# A nanobody against a Kingella surface-adhesin E family protein

Our target is a surface-adhesin E family protein from Kingella, possibly just one domain of it. The site we will look at spans a set of strands, the loops around them and a helical stretch near the C-terminus.

Here is the target: MKKLSVLLCLLGLSGTGWAESLIIIGITNDGVLYGDLSSRTPNRAWFVYNYTKPQKLPFNPRKFYTQVKFYVEINCSTRQLAILTSISYSRSGRVIDNQTPQYPQLSYVTPGTWGEDMYQFVCHSYPQ

And here is the starting nanobody: EVQLVESGGGLVQAGGSLRLSCVASGIDIFLDTMAWYRQPPGNERDWVATIALARTDYADSVKGRFTVSRDNAKNTLYLQMNSLEPEDTATYYCWDNTSDIWGQGTLVTVSS

The predicted pose of the binder on its target:
């Protein structure tokens, strides 16, 4: 049963197939984090986060999103990351919000956080 | 055992500044939608500011004066409050949407 819940998340709502090569890089009670292998560069990748509970938009409380896609830049030598773009999707797959800040906020990567999982995905690339 | 603990409140003169902190434990807040709310004396809790990944939003009454940010290394949400007015007097709460957990609040009093 626990294994089926992961597979159902992968099968359920993407709807477009698996050309993006999403792999699970983190699971918690709150959601599942995926990395997109097909988008990965030496310092950037797309990630997808699926929430177990719908997330409200506080500035528009009638709108909910269940999935975000976000583009991350990581400095592998300094262990810093920034979210360059984020796109939030409803359960039905409609875009609820799309943000690309002019001055992305830098965050340090800390062990035991989502930042570490994203860092490992981008900075510890597969052998070629 | 998710906990949010606010600090940094106090008494400040109008025109002054304060920085509030909200330290989270038992949860990684990096991917969460988090917000600041405030409850003025005798009033209901009002939304102040929100941070969600690359997005920040502010109530009109604080726009241009308040800045929400977070430090993922410290698992901490911040509210920088500048140009404080007596109408900003309230108990300030942080909130995490994913866990639906509130902090216990920190009191800010702005004297004229």
């Amino acid at each position: 049963m626990k294994k089926l819940s992961v597979l159902l998340c992968l099968l359920g709502l993407s709807g477009t197939g698996w050309a993006e090569s999403l792999i699970i890089i983190g699971i918690t009670n709150d959601g599942v984090l995926y990395g997109d292998l097909s988008s990965r560069t030496p310092n950037r990748a797309w990630f997808v986060y699926n929430y177990t509970k719908p997330q409200k938009l506080p500035f528009n409380p009638r709108k909910f999103y269940t999935q975000v896609k976000f583009y991350v830049e990581i400095n592998c030598s300094t262990r810093q990351l920034a979210i360059l773009t984020s796109i939030s999707y409803s359960r039905s797959g409609r875009v609820i919000d799309n943000q690309t800040p002019q001055y992305p906020q830098l965050s340090y990567v800390t062990p035991g956080t989502w930042g570490e999982d994203m860092y490992q995905f981008v900075c510890h690339s597969y052998p070629q | 055992e998710v906990q949010l603990v606010e600090s940094g409140g106090g008494l400040v003169q109008a025109g002054g500044s304060l920085r509030l902190s909200c330290v989270a434990s038992g949860i990684d807040i990096f991917l969460d939608t988090m917000a600041w709310y405030r409850q003025p004396p005798g009033n209901e809790r009002d939304w102040v500011a929100t941070i969600a990944l690359a997005r920040t939003d502010y109530a009109d009454s604080v726009k241009g004066r308040f800045t929400v940010s977070r430090d993922n290394a410290k698992n901490t949400l911040y509210l920088q409050m500048n140009s404080l007015e007596p109408e900003d007097t309230a108990t300030y709460y942080c909130w995490d949407n994913t866990s639906d957990i509130w902090g216990q609040g920190t009191l800010v009093t702005v004297s004229s």

Residues are numbered sequentially along each chain, without an antibody numbering scheme. Nothing here rests on binding measurements; every structure and effect is predicted. Each design alters the best binder so far, which we call the parent, and is compared with it.

## CDR1 and CDR2 against the strands and helix

We begin with L31Y. This CDR1 leucine lies among the target's Y49, F70 and W114, and its backbone hydrogen-bonds to target Y51. What happens to predicted binding is that it drops sharply. No reliable bound arrangement emerges, perhaps because a tyrosine cannot fit among those rings. The parent stays.

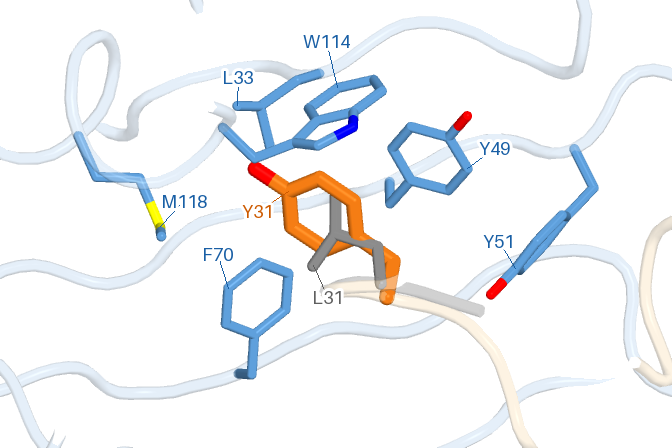
L31Y beside target Y49, Y51, F70 and W114, with the old side chain gray, the new one orange and target residues blue. Each close-up shows one of several predicted models, with close polar atoms joined by dashes; the text goes by what most predictions agree on, which may be fewer bonds.

Now take T33N+A54L. In CDR1, T33 touches target P58 and hydrogen-bonds to Y65; in CDR2, A54 touches only target P101. The pair appears to improve predicted binding, and becomes the parent. N33 bonds to the backbone of target K56, while L54 reaches target I83, S86 and Q99 as well as P101. Leucine plausibly fills space that alanine leaves empty, though either change could be responsible.

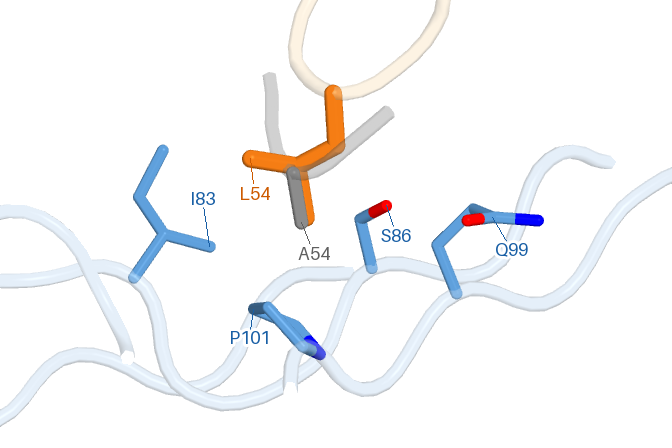
A54L with target I83, S86, Q99 and P101.

Next, L54F puts a ring in place of that leucine between target I83 and P101. For this binder, the change is predicted to hinder binding severely. The complex can no longer be modelled with confidence, which suggests the space is too tight for a rigid ring. We keep leucine.

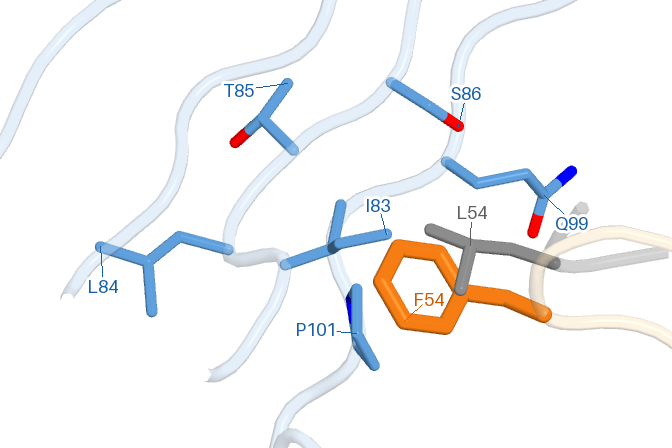
L54F with target I83, S86, Q99 and P101.

Then comes D28E+L53F. In CDR1, D28 rests against target T113 and W114 and hydrogen-bonds to the W114 backbone. In CDR2, L53 meets target V68, I83 and S86. Under this variant, interaction with the target is expected to be strongly disfavoured. Yet E28 keeps the same partners, and F53 adds target F70. The contacts do not explain the loss, and neither change is kept.

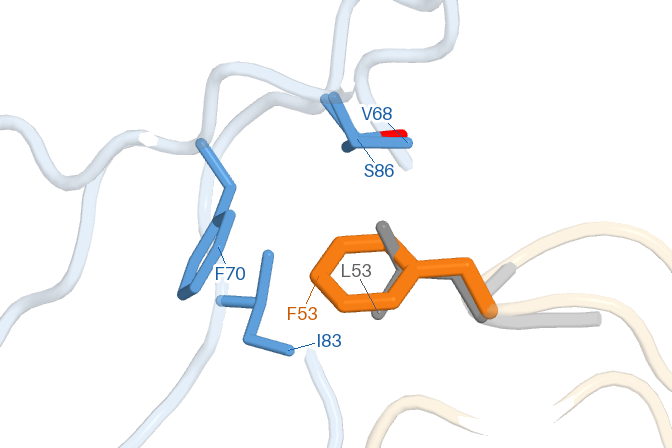
L53F with target V68, F70, I83 and S86.

Back in CDR1, we try F30M. The phenylalanine sits in a hydrophobic patch made of target F70, I83, W114 and M118. Predicted binding goes up, and this is our new parent. M30 keeps I83, W114 and M118, while the binder's L53 takes over the contact with F70. A flexible chain probably settles here more easily than a ring.

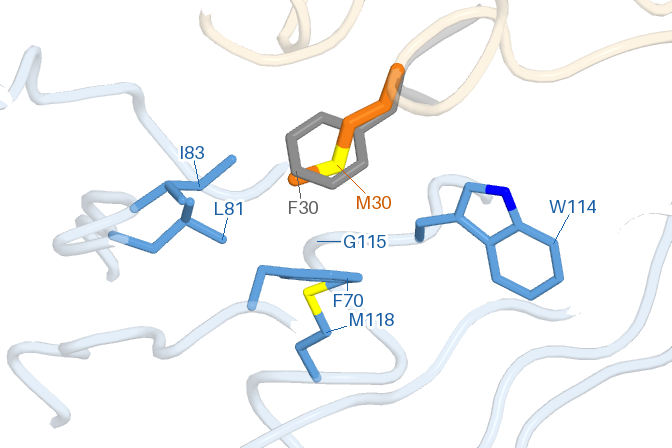
F30M with target F70, I83, W114 and M118.

## CDR2 and CDR3 at the polar edges

Consider R55S+S99Y. In CDR2, R55 runs along target P58, F59 and Q99 and forms a salt bridge with D97. In CDR3, S99 only grazes target D30. The pair appears to impair modelled binding. S55 trades the salt bridge for a hydrogen bond and loses Q99. Y99 bonds to target D30, but the binder's T98 loses target Y51. Either side could carry the cost, and the parent stays.

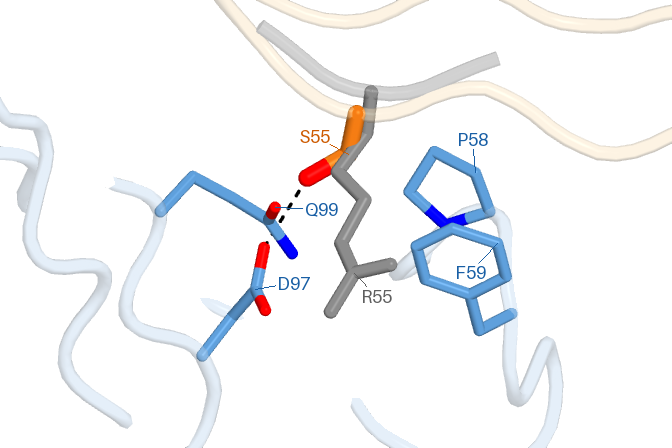
R55S with target P58, F59, D97 and Q99.

R55K+D100G replaces the same arginine with lysine, and removes a CDR3 aspartate that brushes target K53. For this binder, the combination hinders predicted binding, so we set it aside. K55 keeps the salt bridge and its other neighbours, while G100 has no lasting contact. A positive charge at 55 is evidently no guarantee, and glycine may loosen CDR3.

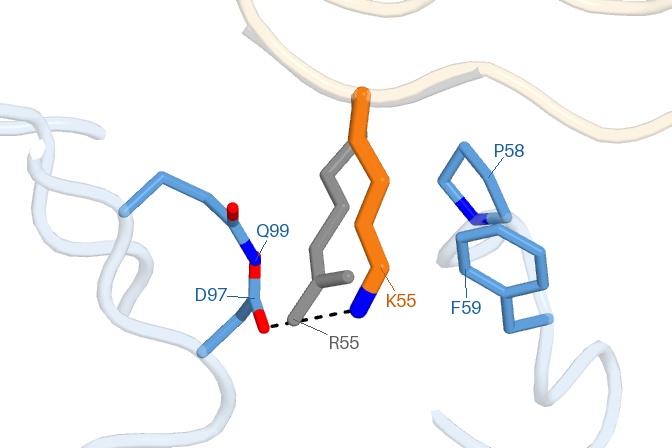
R55K with target P58, F59, D97 and Q99.

Now L31G+T98I. The binder's L31 is the leucine among the target's aromatic rings. T98, in CDR3, lies against target D30, Y51 and Q55, hydrogen-bonding to Q55. Under this variant, the predicted interaction is heavily disfavoured, with no dependable placement of the nanobody. Glycine would leave a cavity and isoleucine lacks the hydroxyl, so either could be the cause. Both are dropped.

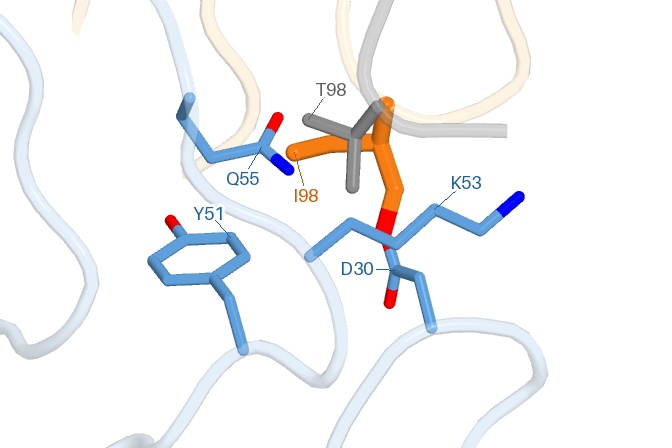
T98I with target D30, Y51, K53 and Q55.

## The tip of CDR2

L53Y changes a leucine that, in this parent, touches target F70, I83 and S86. What happens to computed binding is that it falls steeply. The tyrosine hydrogen-bonds to target Y51 and meets Y65, V68 and F70, but leaves I83 and S86. As with phenylalanine earlier, a ring may be too bulky for the leucine's place, and a new hydrogen bond does not make up for it. Leucine stays.

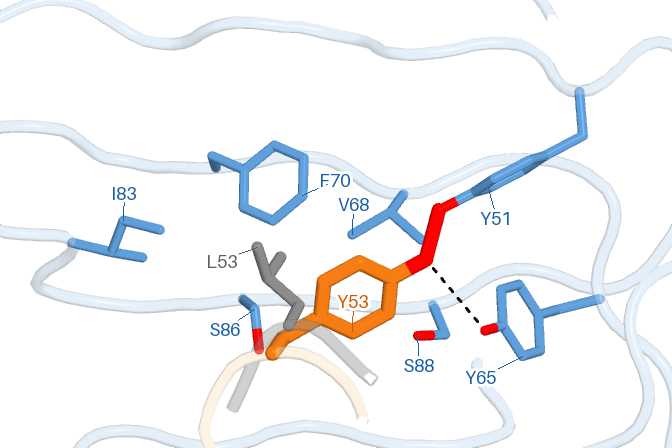
L53Y with target Y51, Y65, V68, F70, I83 and S86.

A52R+L53E puts charges at that leucine and at the neighbouring alanine, which touches target P58. The pair appears to impair predicted binding badly, and is discarded. There is no trustworthy complex to inspect, but burying charges against largely nonpolar surface is likely to be costly.

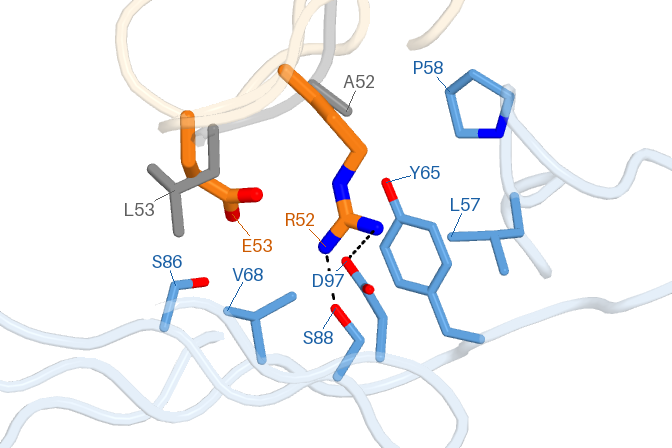
A52R+L53E with target P58, Y65, V68, S86 and D97.

## Around the target's D30 and W114

We turn to D32H+S99A. The binder's D32, in CDR1, sits close to the like-charged target D30, which S99 also skims. For this binder, the pair is predicted to help binding, and we carry it forward. H32 now rests against that aspartate, while A99 remains marginal. Relief of charge repulsion is the likely reason, although the two changes are not tested separately.

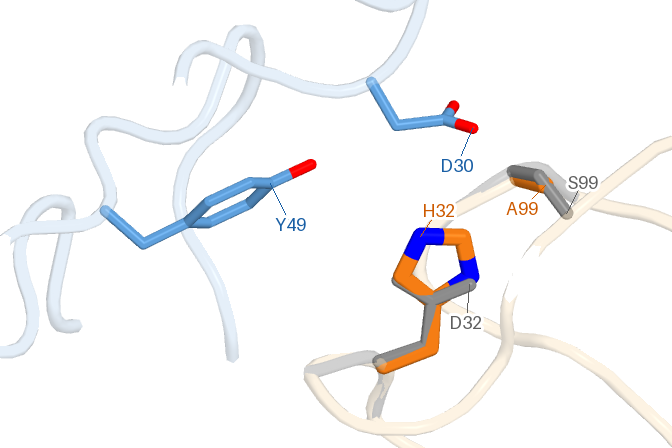
D32H+S99A with target D30 and Y49.

Next is D28W, at the aspartate that lies by target T113 and bonds to the W114 backbone. Under this variant, interaction with the target is expected to be strongly disfavoured. The tryptophan contacts target W114 and M118, but the hydrogen bond and the T113 contact vanish, and the binder's M30 loses W114. The large ring seems to disturb its neighbour as well as giving up a polar anchor. The parent stays.

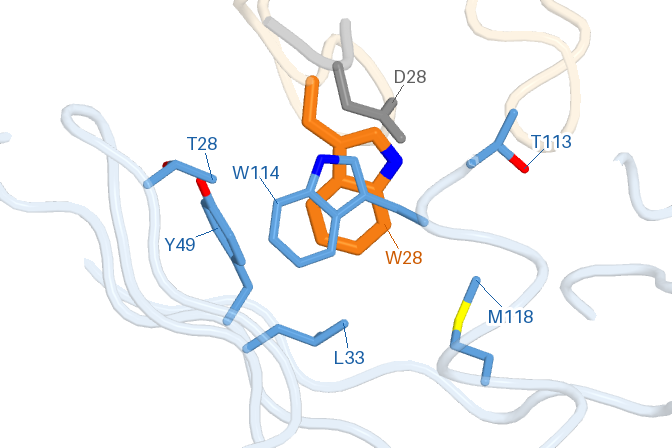
D28W with target T113, W114 and M118.

D28Q swaps the same aspartate for a longer, neutral amide. Predicted binding goes down, though less than with tryptophan, and we keep aspartate. Q28 preserves both target neighbours and the backbone hydrogen bond, so the contacts alone give no explanation. A short carboxylate may simply suit this bond better, as it often does at the start of a helix.

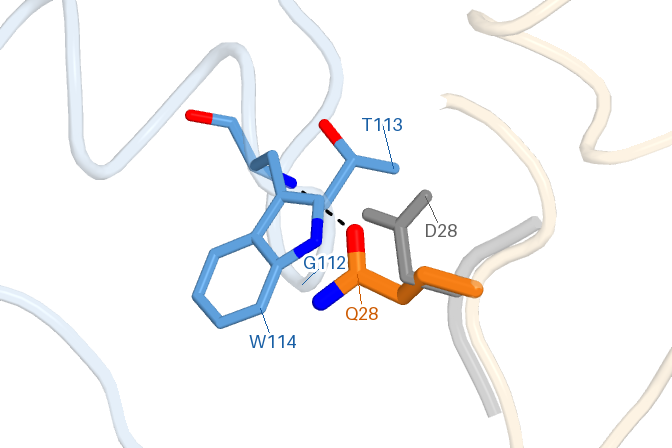
D28Q with target G112, T113 and W114.

Now M30L+D57S. The binder's M30 touches target I83, W114 and M118, and D57, in CDR2, lies against target F59. Together they appear to have essentially no effect on predicted binding, so the parent is unchanged. L30 retains only W114, while S57 moves to target P58 and bonds to its backbone. Losses and gains might cancel, or both might be small.

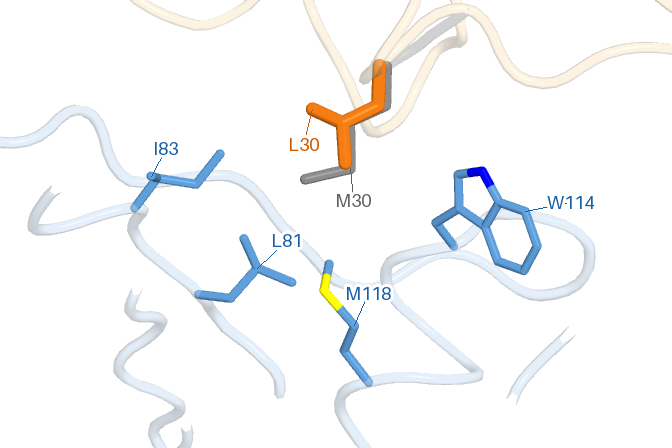
M30L with target I83, W114 and M118.

## Along the target's P58 and F59

D57S alone takes away the aspartate beside target F59. For this binder, it is predicted to be binding-neutral, and is not kept. Serine again touches target P58 instead. Position 57 seems tolerant, and by comparison, leucine at 30 probably costs little in the previous design.

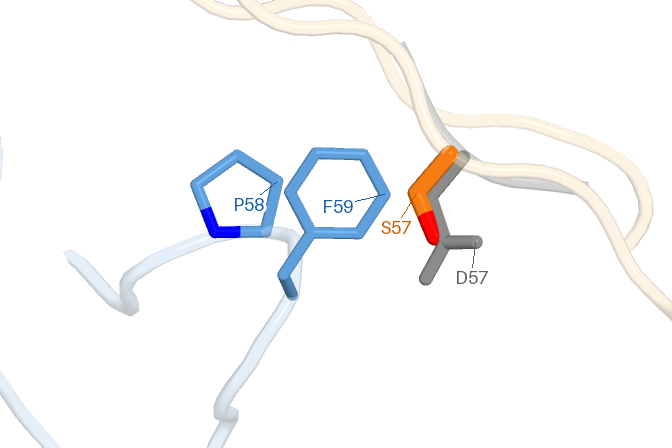
D57S with target P58 and F59.

N33D+R55V alters the asparagine bonded to the backbone of target K56 and the arginine paired with target D97. Under this variant, the modelled interaction is about unaffected, and the parent stays. D33 bonds to target Y65 instead. V55 has no salt bridge but keeps target P58, F59 and Q99. Covering that surface may matter as much as the charge, unless D33 is compensating.

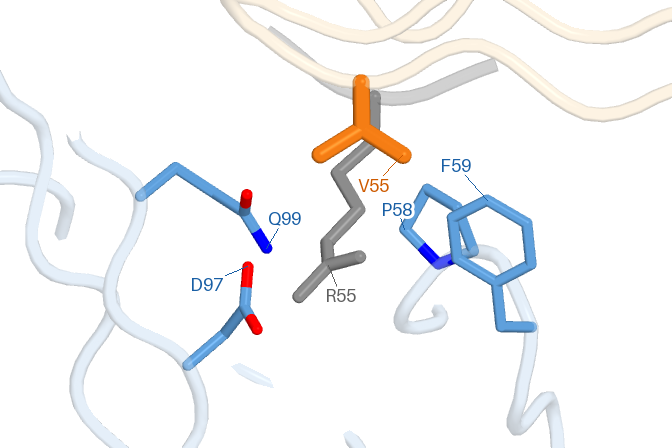
R55V with target P58, F59, D97 and Q99.

## Position 98 of CDR3 and the CDR2 leucines

Take T98R+A99V. The threonine nestles against target D30 and Y51 and bonds to Q55, while the alanine hardly reaches D30. What happens to predicted binding is that it plunges, leaving no credible bound model. Arginine might have paired with target D30, but the two larger side chains probably crowd the loop. We keep neither.

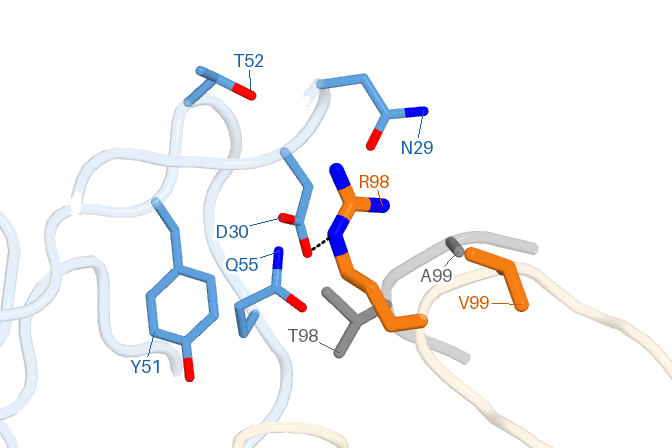
T98R+A99V with target D30, Y51 and Q55.

L53Y+T98Y places tyrosines at that threonine and at the leucine now touching target I83 and S86. The pair appears to impair predicted binding severely, and is dropped. The nanobody finds no convincing position. Since L53Y alone is already very costly in an earlier parent, we learn little about tyrosine at 98.

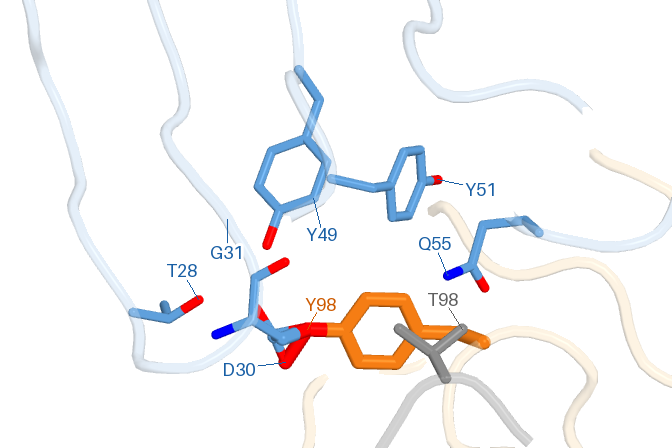
T98Y with target D30, Y49, Y51 and Q55.

Then L54T+T98N changes the leucine against target I83, Q99 and P101, along with the threonine bonded to target Q55. For this binder, the pair is predicted to hinder binding greatly, and the parent stands. Again the complex is too uncertain to read. Threonine at 54 would offer less hydrophobic surface, and asparagine at 98 has a different shape, but we cannot separate the two.

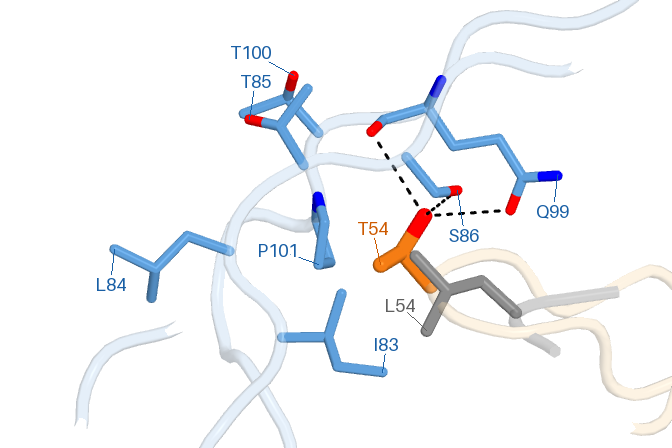
L54T with target I83, S86, Q99 and P101.

## The whole interface

The best design overall carries F30M+D32H+T33N+A54L+S99A. It is predicted to bind far better than the starting nanobody, with a confidently modelled interface.

Its sequence is: EVQLVESGGGLVQAGGSLRLSCVASGIDIMLHNMAWYRQPPGNERDWVATIALLRTDYADSVKGRFTVSRDNAKNTLYLQMNSLEPEDTATYYCWDNTADIWGQGTLVTVSS

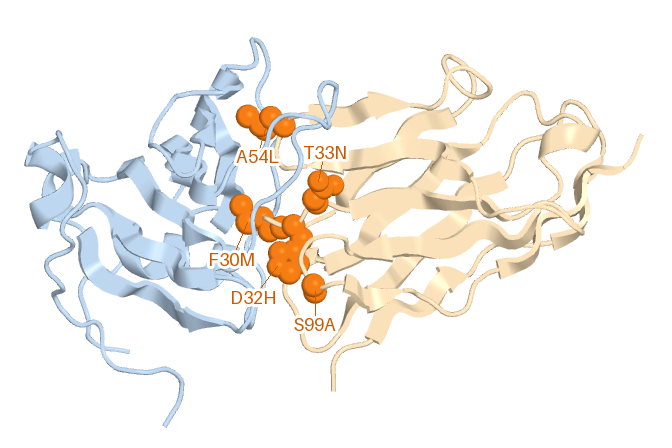
The final complex, with the target pale blue, the binder pale orange and side chains that differ from the start as orange spheres.

So what does this target want? The predictions favour a core of medium-sized, non-aromatic hydrophobic side chains. That means methionine, or probably leucine, at binder position 30 against target W114, and leucine at 31 among target Y49, F70 and W114. It also means leucines at 53 and 54 over target I83 and its neighbours. At all four positions, aromatic rings fare worse, even when they add contacts.

Around that core, the predictions favour aspartate at 28 for the target's W114 backbone, and histidine over aspartate at 32, beside target D30. Threonine at 98, bonded to target Q55, is the cautious choice: every design replacing it fares far worse, though always with a second change. Position 55 should cover target P58 and F59; arginine does so, but its salt bridge may be dispensable. Positions 33 and 57 appear to allow other small polar residues.

What the predictions suggest avoiding is extra bulk, cavities or charges in the hydrophobic core, a longer side chain at 28, and an acid facing the target's D30.